The starting design was a 68-residue minibinder that laid two helices against an HD-GYP domain-containing protein from Oceanobacillus.

Target: MKQHDINTYEHSFRVAELMERFGTFLDLEKDTIAQLYQLGKYHDIGKIYIDKNILTKKEKLNDNEYEQIFNHTFYSYELLKNKGYSIEFLLGVLNHHENYNGTGYPFNLRNDEIPFFAHLLRIIDSYDAITNNRAYQKAHSKEYALNELMLLRGEHYHPVYVDKFYQMMKA

Starting binder: ESFIRDFLEAIDRLKSALLAYIRLKRRSDDGDAADLRRAQSRVILSIDQAFEYWMRFRSRRLDELFDL

Modelled complex:
């Protein structure tokens, strides 16, 4: 509801529209495209459960592992698991912060260990973060964002899908 | 302390189940539908177990600190 909630709401709808557009560009089946839209819309919904003061302030189980594991992806999963979404959708929610080179979270998955939907969302989530205002960062142009994504091609982003996203956005 | 260890072990089981499922799903030639369904069920069970431990931990901490 405050600035934090408003940014998450608007971010989610922009990501959902790009996910749908990207699914169409990739010539995916209509049911898959519908799931990609819903994934973009709801992937961060678990942030509404997190009281950052409580989670970051009090418990030091295993600092790096614990913080990564208990981010919003588990809460988003829990909110969505009984809504009729496929396991592929739910894995997309859980793994959309994994990096292609294995440096992401929560599981440090790499390459083809990362579920297909998570690869797509990782790219579009980053694009939206670069091109839109955030509490600590000013928006950049589309051309700037696309160049930034390409710098991390094969590092954070699946090289084939980031190339296709680039093609889509330049067309 | 013992609860924390059990929770971290639940996370390890989840990671293992997830990796096994992803590898089976990727190998179309090795596709026994029953094996894939069993691996999928293990992932779902492991997620639910890890989250159940998390909710019990969070509920106790939140109640103690913020009177929730």
């Amino acid at each position: 509801m405050k600035q934090h909630d408003i940014n998450t709401y608007e971010h989610s709808f922009r990501v959902a529209e790009l996910m749908e557009r990207f699914g169409t560009f990739l010539d995916l089946e209509k049911d898959t495209i519908a799931q990609l839209y819903q994934l973009g819309k709801y992937h961060d919904i678990g942030k509404i459960y997190i009281d950052k003061n409580i989670l970051t302030k009090k418990e030091k189980l295993n600092d790096n592992e614990y913080e990564q594991i208990f981010n919003h992806t588990f809460y988003s999963y829990e909110l969505l698991k009984n809504k009729g979404y496929s396991i592929e959708f739910l894995l997309g929610v859980l793994n959309h912060h994994e990096n292609y080179n294995g440096t992401g979270y929560p599981f440090n998955l790499r390459n083809d260990e990362i579920p297909f939907f998570a690869h797509l969302l990782r790219i579009i989530d980053s694009y939206d973060a670069i091109t839109n205002n955030r509490a600590y960062q000013k928006a950049h142009s589309k051309e700037y964002a696309l160049n930034e994504l390409m710098l991390l091609r094969g590092e954070h982003y699946h090289p084939v899908y980031v190339d296709k996203f680039y093609q889509m956005m330049k067309a | 302390e013992s609860f924390i260890r059990d929770f971290l072990e639940a996370i390890d089981r989840l990671k293992s189940a997830l990796l096994a499922y992803i590898r089976l799903k990727r190998r179309s030639d090795d596709g026994d539908a029953a094996d894939l369904r069993r691996a999928q069920s293990r992932v779902i069970l492991s997620i639910d177990q890890a989250f159940e431990y998390w909710m019990r931990f969070r509920s106790r901490r939140l109640d103690e600190l913020f009177d929730l």

On the binder's first helix, Leu14, Leu18 and Leu19 covered the target's Phe107, Leu91, Leu109 and Glu113, while Tyr21 and Lys25 made polar contacts with its Glu88. On the second, Ile47 and Phe51 met the target's Tyr77, Leu94, Phe74 and Glu78. All structures and outcomes here were computed, and none was tested experimentally.

## Design 1

With Asp12Phe/Arg26Gln/Asp48Tyr/Arg61Glu introduced, predicted affinity fell. The binder's Asp48 had formed a hydrogen bond to target Tyr77 and a salt bridge to Lys81; the other positions had contributed little contact. The variant had no reliable placement to explain the loss, so we stay with the starting design.

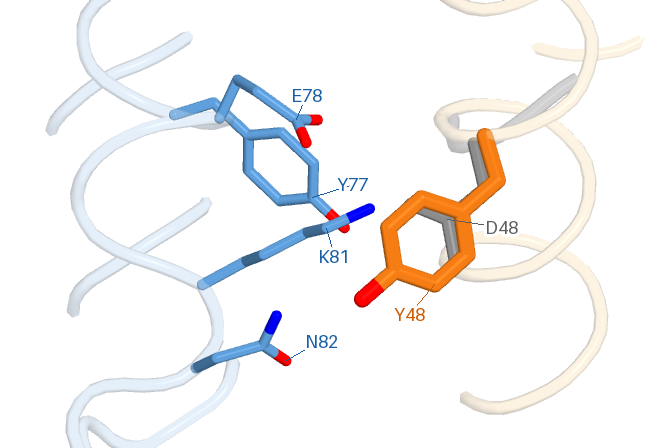
Asp48Tyr near target Tyr77, Glu78 and Lys81, overlaid on the earlier pose, with the old side chain gray, the new orange and target residues blue. The close-ups each come from a single predicted structure, whose polar contacts are dashed; some don't hold up in repeat predictions, and the text doesn't count them.

## Design 2

With Leu14Ser/Lys15Trp/Leu19His/Trp54Phe in place, the modelled binder engaged the target less well than the working design. Binder Leu14 and Leu19 had rested against target Phe107 and Glu113. Making both polar may have weakened that patch, but the variant could not be positioned with confidence.

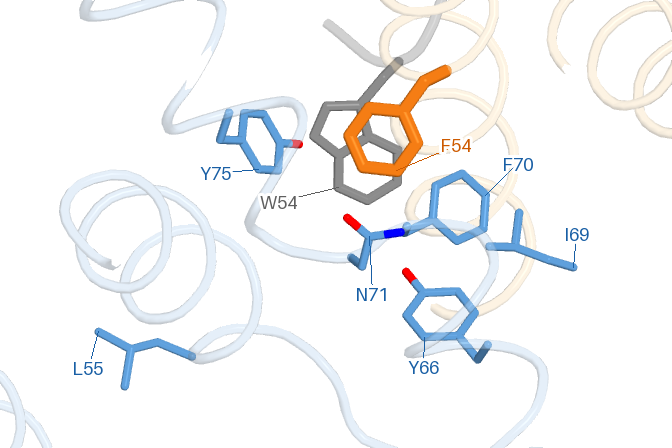
Trp54Phe near target Tyr66, Phe70 and Tyr75.

## Design 3

For Leu14Ala/Phe51Tyr/Phe57Tyr/Arg61Lys, binding was expected to increase. The binder's smaller Ala14 still touched target Phe107, and its Tyr51 exchanged Phe74 for Tyr75 while keeping Glu78. Binder Tyr57 and Lys61 newly reached target Leu61, and Ile11 met Phe74. Broader coverage may explain the gain, though no replacement was isolated. This became the working design.

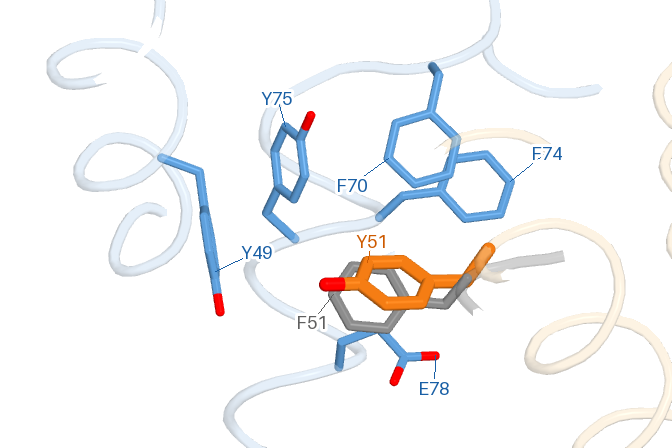
Phe51Tyr beside target Phe74, Tyr75 and Glu78.

## Design 4

With Leu19Ile/Ile22Val introduced, predicted affinity rose. On the first helix, Ile19 added target Leu109 to its Glu113 contact, and Val22 settled against Pro115, which Ile22 had only grazed. Binder Arg23 also gained a salt bridge to target Glu113. These compact, branched side chains apparently suited the loop, and both were carried forward.

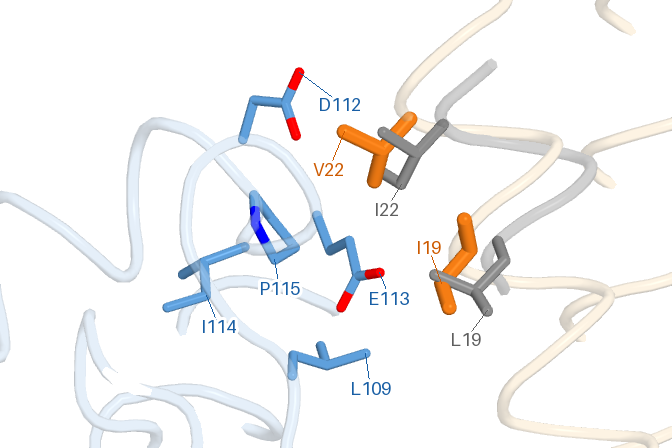
Leu19Ile/Ile22Val against target Leu109, Glu113 and Pro115.

## Design 5

With Ile11Leu/Tyr57Ile in place, predicted engagement matched the working design. Binder position 11 kept target Phe107 and traded Ile69 for Phe74, while position 57 let go of Tyr66. The binder shifted, perhaps finding an equivalent hydrophobic fit. Neither replacement was kept.

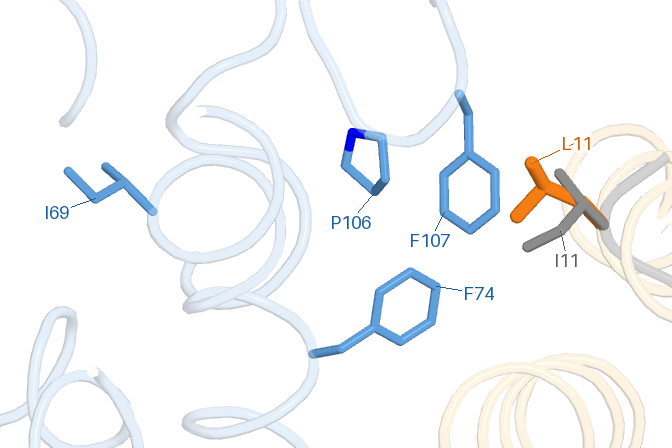
Ile11Leu among target Ile69, Phe74 and Phe107.

## Design 6

For Phe7Tyr/Ala14Glu/Arg58His/Phe66Trp, binding was expected to decrease sharply. Binder Phe7 had lain against target Ile69 and Phe70, and Ala14 against Phe107. Burying glutamate beside that ring could be costly, but with several replacements and no dependable pose, the cause remained uncertain.

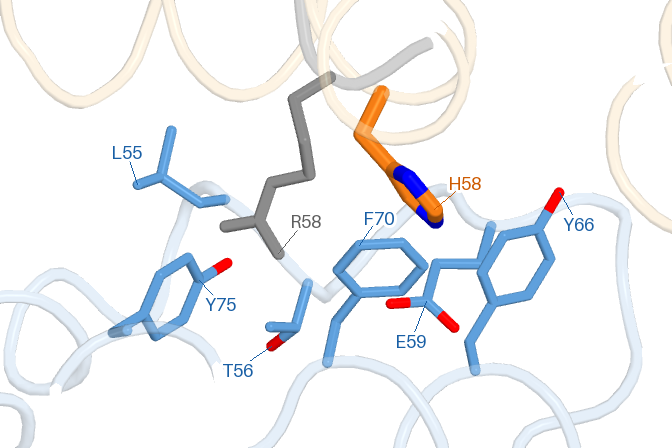
Arg58His near target Thr56 and Tyr75, overlaid on the earlier pose.

## Design 7

With Arg58Gln introduced, predicted affinity held steady. This second-helix arginine had only brushed target Thr56 and Tyr75, and glutamine found no lasting partner. The charge seemed dispensable here, and the working design stood.

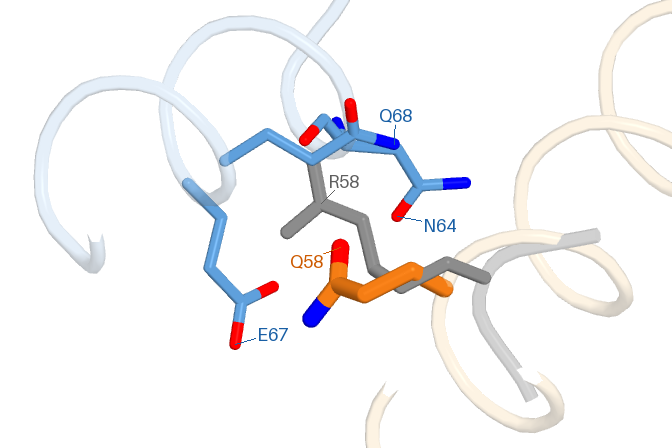
Arg58Gln near target Asn64, Glu67 and Gln68, with the old binder overlaid on the new pose.

## Design 8

With Asp48Gln in place, the target was engaged about as well in the model. Binder Asp48 had paired with target Lys81 while sitting near the like-charged Glu78; glutamine scarcely reached either. Losing attraction and repulsion together may have cancelled out. Asp48 stayed.

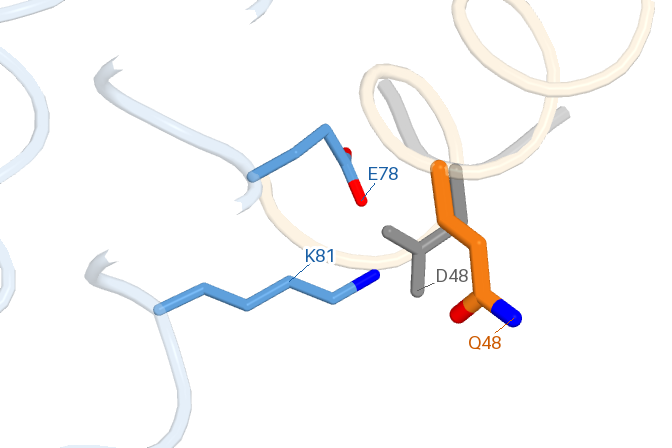
Asp48Gln facing target Glu78 and Lys81.

## Design 9

For Phe66Ala, binding was expected to increase. Neither side chain, near the binder's C-terminus, had a stable target contact. Binder Tyr51 gained contact with target Phe70, but the contacts did not really explain the improvement. Ala66 joined the working design.

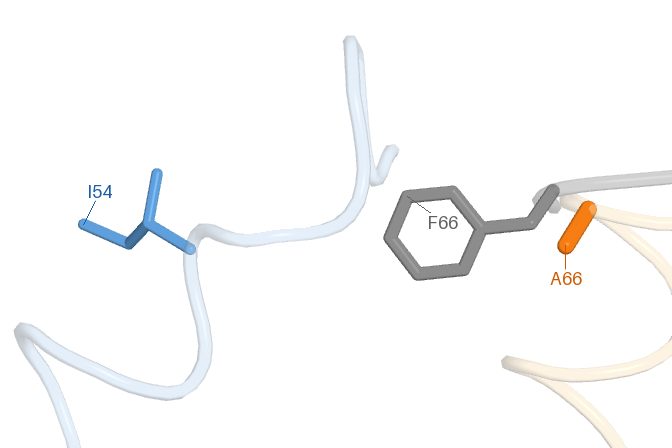
Phe66Ala with target Ile54.

## Design 10

With Ile47Thr/Tyr51His introduced, predicted affinity fell steeply. Binder Ile47 had spanned target Phe74, Tyr77 and Leu94; threonine kept only Tyr77. Binder His51 touched target Phe74 and hydrogen-bonded to Glu78, but lost Phe70 and Tyr75. The new polar contacts apparently could not repay the hydrophobic surface given up, and the pair was dropped.

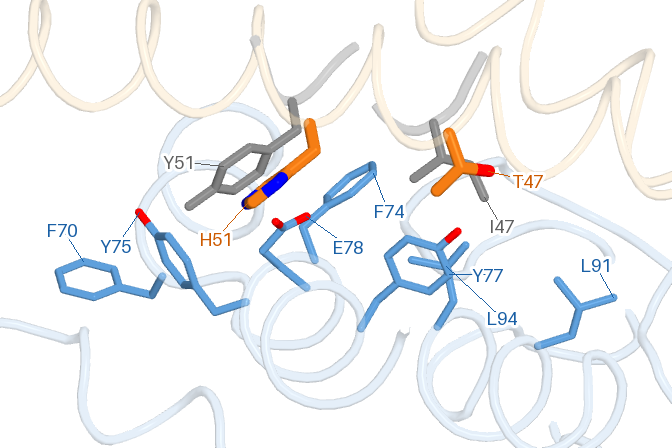
Ile47Thr/Tyr51His against target Phe74, Tyr77, Glu78 and Leu94.

## Design 11

With Arg58Met/Leu62Phe in place, modelled engagement equalled the working design. Binder position 58 gave up a hydrogen bond to target Asn53, while Phe62 newly leaned on Lys57 and Leu61. This looked like an even trade at the interface's edge, and was not adopted.

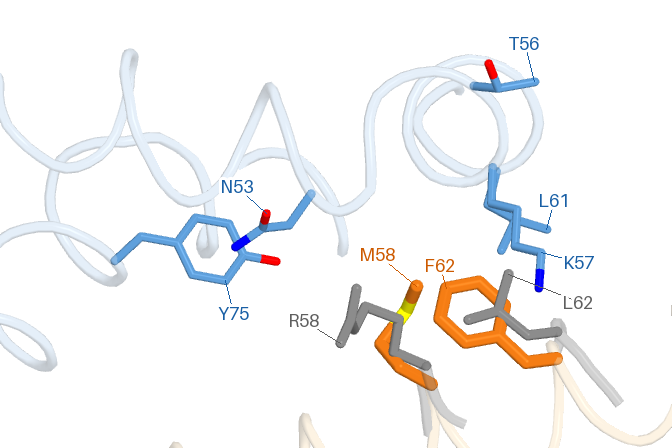
Arg58Met/Leu62Phe near target Asn53, Lys57 and Leu61.

## Design 12

For Ile4Lys/Lys25Arg, binding was expected to stay level. Binder position 4 left target Tyr66 and just skimmed Glu67, while Arg25 preserved the salt bridge to Glu88. Either positive side chain seemed able to serve that glutamate. The working design was unchanged.

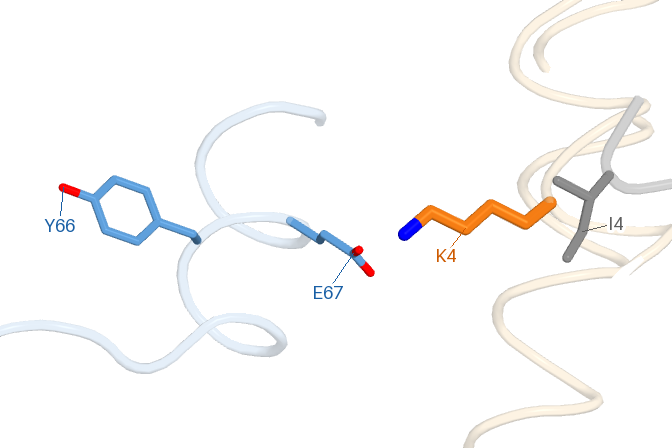
Ile4Lys near target Tyr66 and Glu67.

## Design 13

With Ile19Tyr/Tyr57Phe introduced, predicted affinity fell substantially. Binder Tyr19 kept target Glu113 but lost Leu109, Phe57 lost Tyr66, and the binder shifted. An aromatic ring may fit this loop poorly, although the two replacements were not separated. Both were discarded.

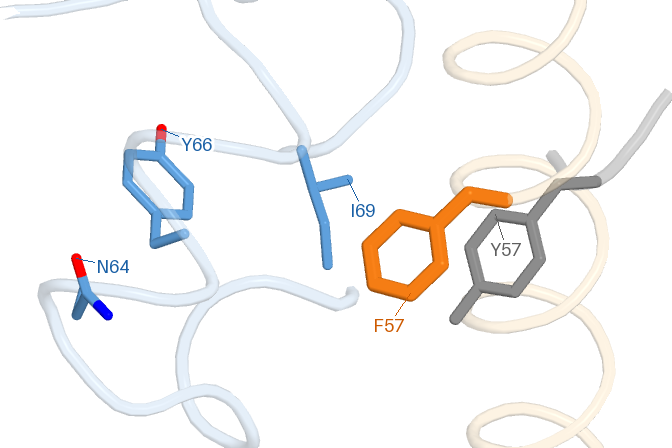
Tyr57Phe near target Tyr66 and Ile69.

## Design 14

With Phe7Lys/Lys15Arg/Tyr21Phe/Arg58Gly in place, predicted engagement was poorer than the working design's. In a shifted pose, binder Lys7 abandoned target Tyr66, Ile69 and Phe70, while Phe21 and Gly58 lost hydrogen bonds to Glu88 and Asn53. Binder Arg15 gained a backbone hydrogen bond to target Asn108 and a salt bridge to Glu113, seemingly too little to compensate.

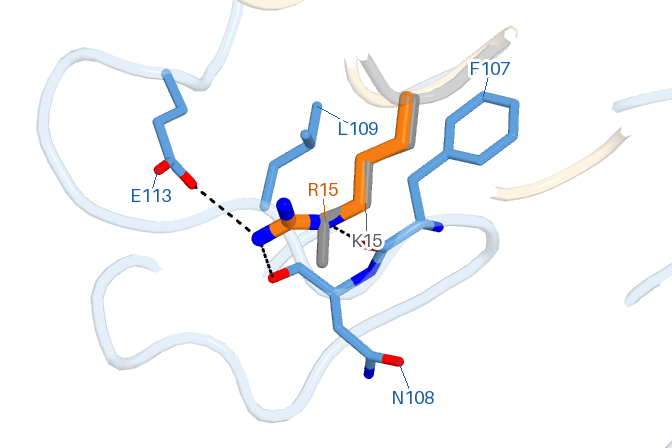
Lys15Arg beside target Phe107, Asn108 and Glu113.

## Design 15

For Leu8Gln, binding was expected to remain level. This first-helix leucine had hardly touched target Glu65, and glutamine was similarly marginal to Glu65 and Tyr66. With little apparently buried, polarity made little difference, and Leu8 stayed.

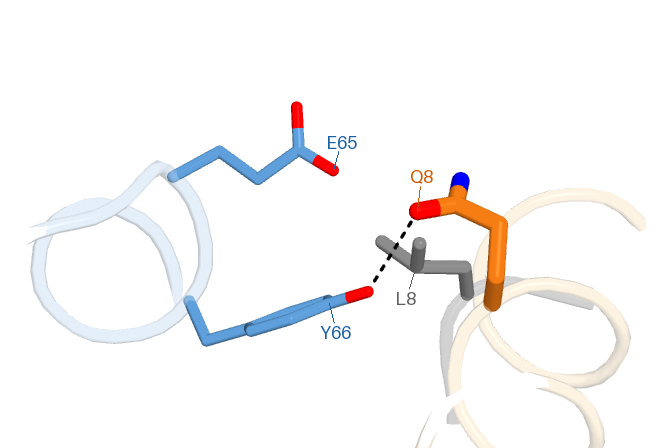
Leu8Gln near target Glu65 and Tyr66.

## Design 16

With Val43Leu/Trp54Ile introduced, predicted affinity rose. On the second helix, the longer Leu43 pressed against target Leu91, which valine had only brushed. Binder Trp54 had contacted target Tyr66 and Phe70 and hydrogen-bonded to Tyr75; Ile54 instead nestled against Phe74 and Tyr75. The binder shifted, losing contacts with target Tyr66 but bringing its Ala50 onto Phe74, and its Arg26 and Arg58 into hydrogen bonds with the backbone of Asp112 and Tyr49. Together the replacements may have allowed closer seating, and both were kept.

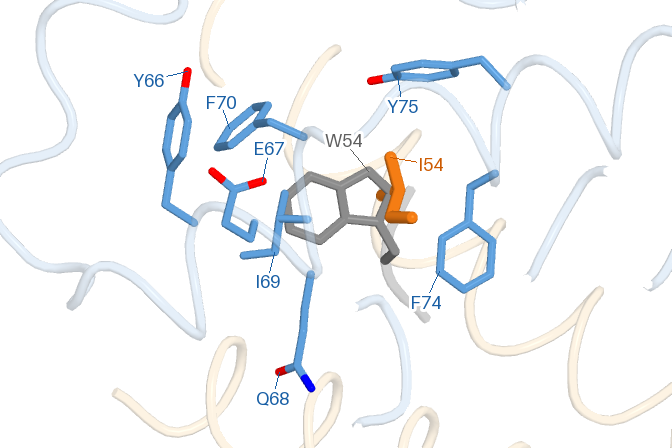
Trp54Ile among target Phe70, Phe74 and Tyr75.

## What the target favors

Design 16 was the best overall, with a confidently modelled interface and far better predicted binding than the start. It carried Leu14Ala/Leu19Ile/Ile22Val/Val43Leu/Phe51Tyr/Trp54Ile/Phe57Tyr/Arg61Lys/Phe66Ala.

Final binder: ESFIRDFLEAIDRAKSALIAYVRLKRRSDDGDAADLRRAQSRLILSIDQAYEYIMRYRSRKLDELADL

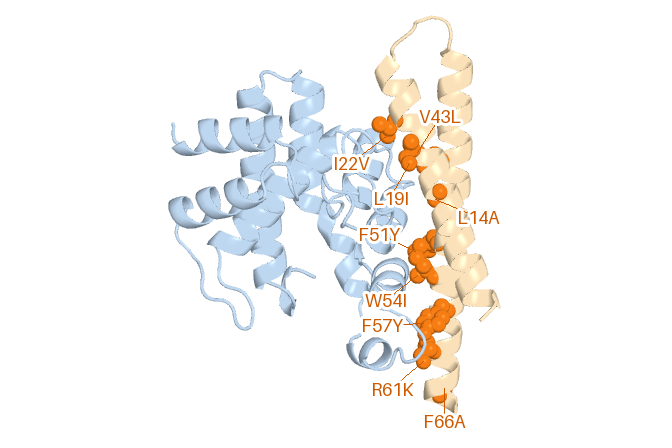
The final complex, with the target pale blue, the binder pale orange and side chains that differ from the start as orange spheres.

The predictions favor well-fitted hydrophobic side chains on both binder helices, though most evidence came from combined replacements. On the first, Phe7 covered target Ile69, while Ile11, a small Ala14, Leu18 and Ile19 covered the surface running from Phe74 through Phe107 and Leu109 to Pro115. On the second, aliphatic Leu43, Ile47 and Ile54, with aromatic Tyr51, covered target Leu91, Leu94, Tyr77, Phe74 and Tyr75.

Around that core, the models favor hydrogen-bond donors and positive charges: binder Lys15 at the backbone of target Phe107, Arg23 at Glu113, and Tyr21 with lysine or arginine at position 25 facing Glu88. Binder positions 8, 48 and 58 tolerated glutamine, and position 66 did better as alanine than as phenylalanine. The predictions argue against charged or small polar side chains at binder positions 7, 14, 47 and 51, and against rings at 19, all of which appeared only in designs expected to bind less well.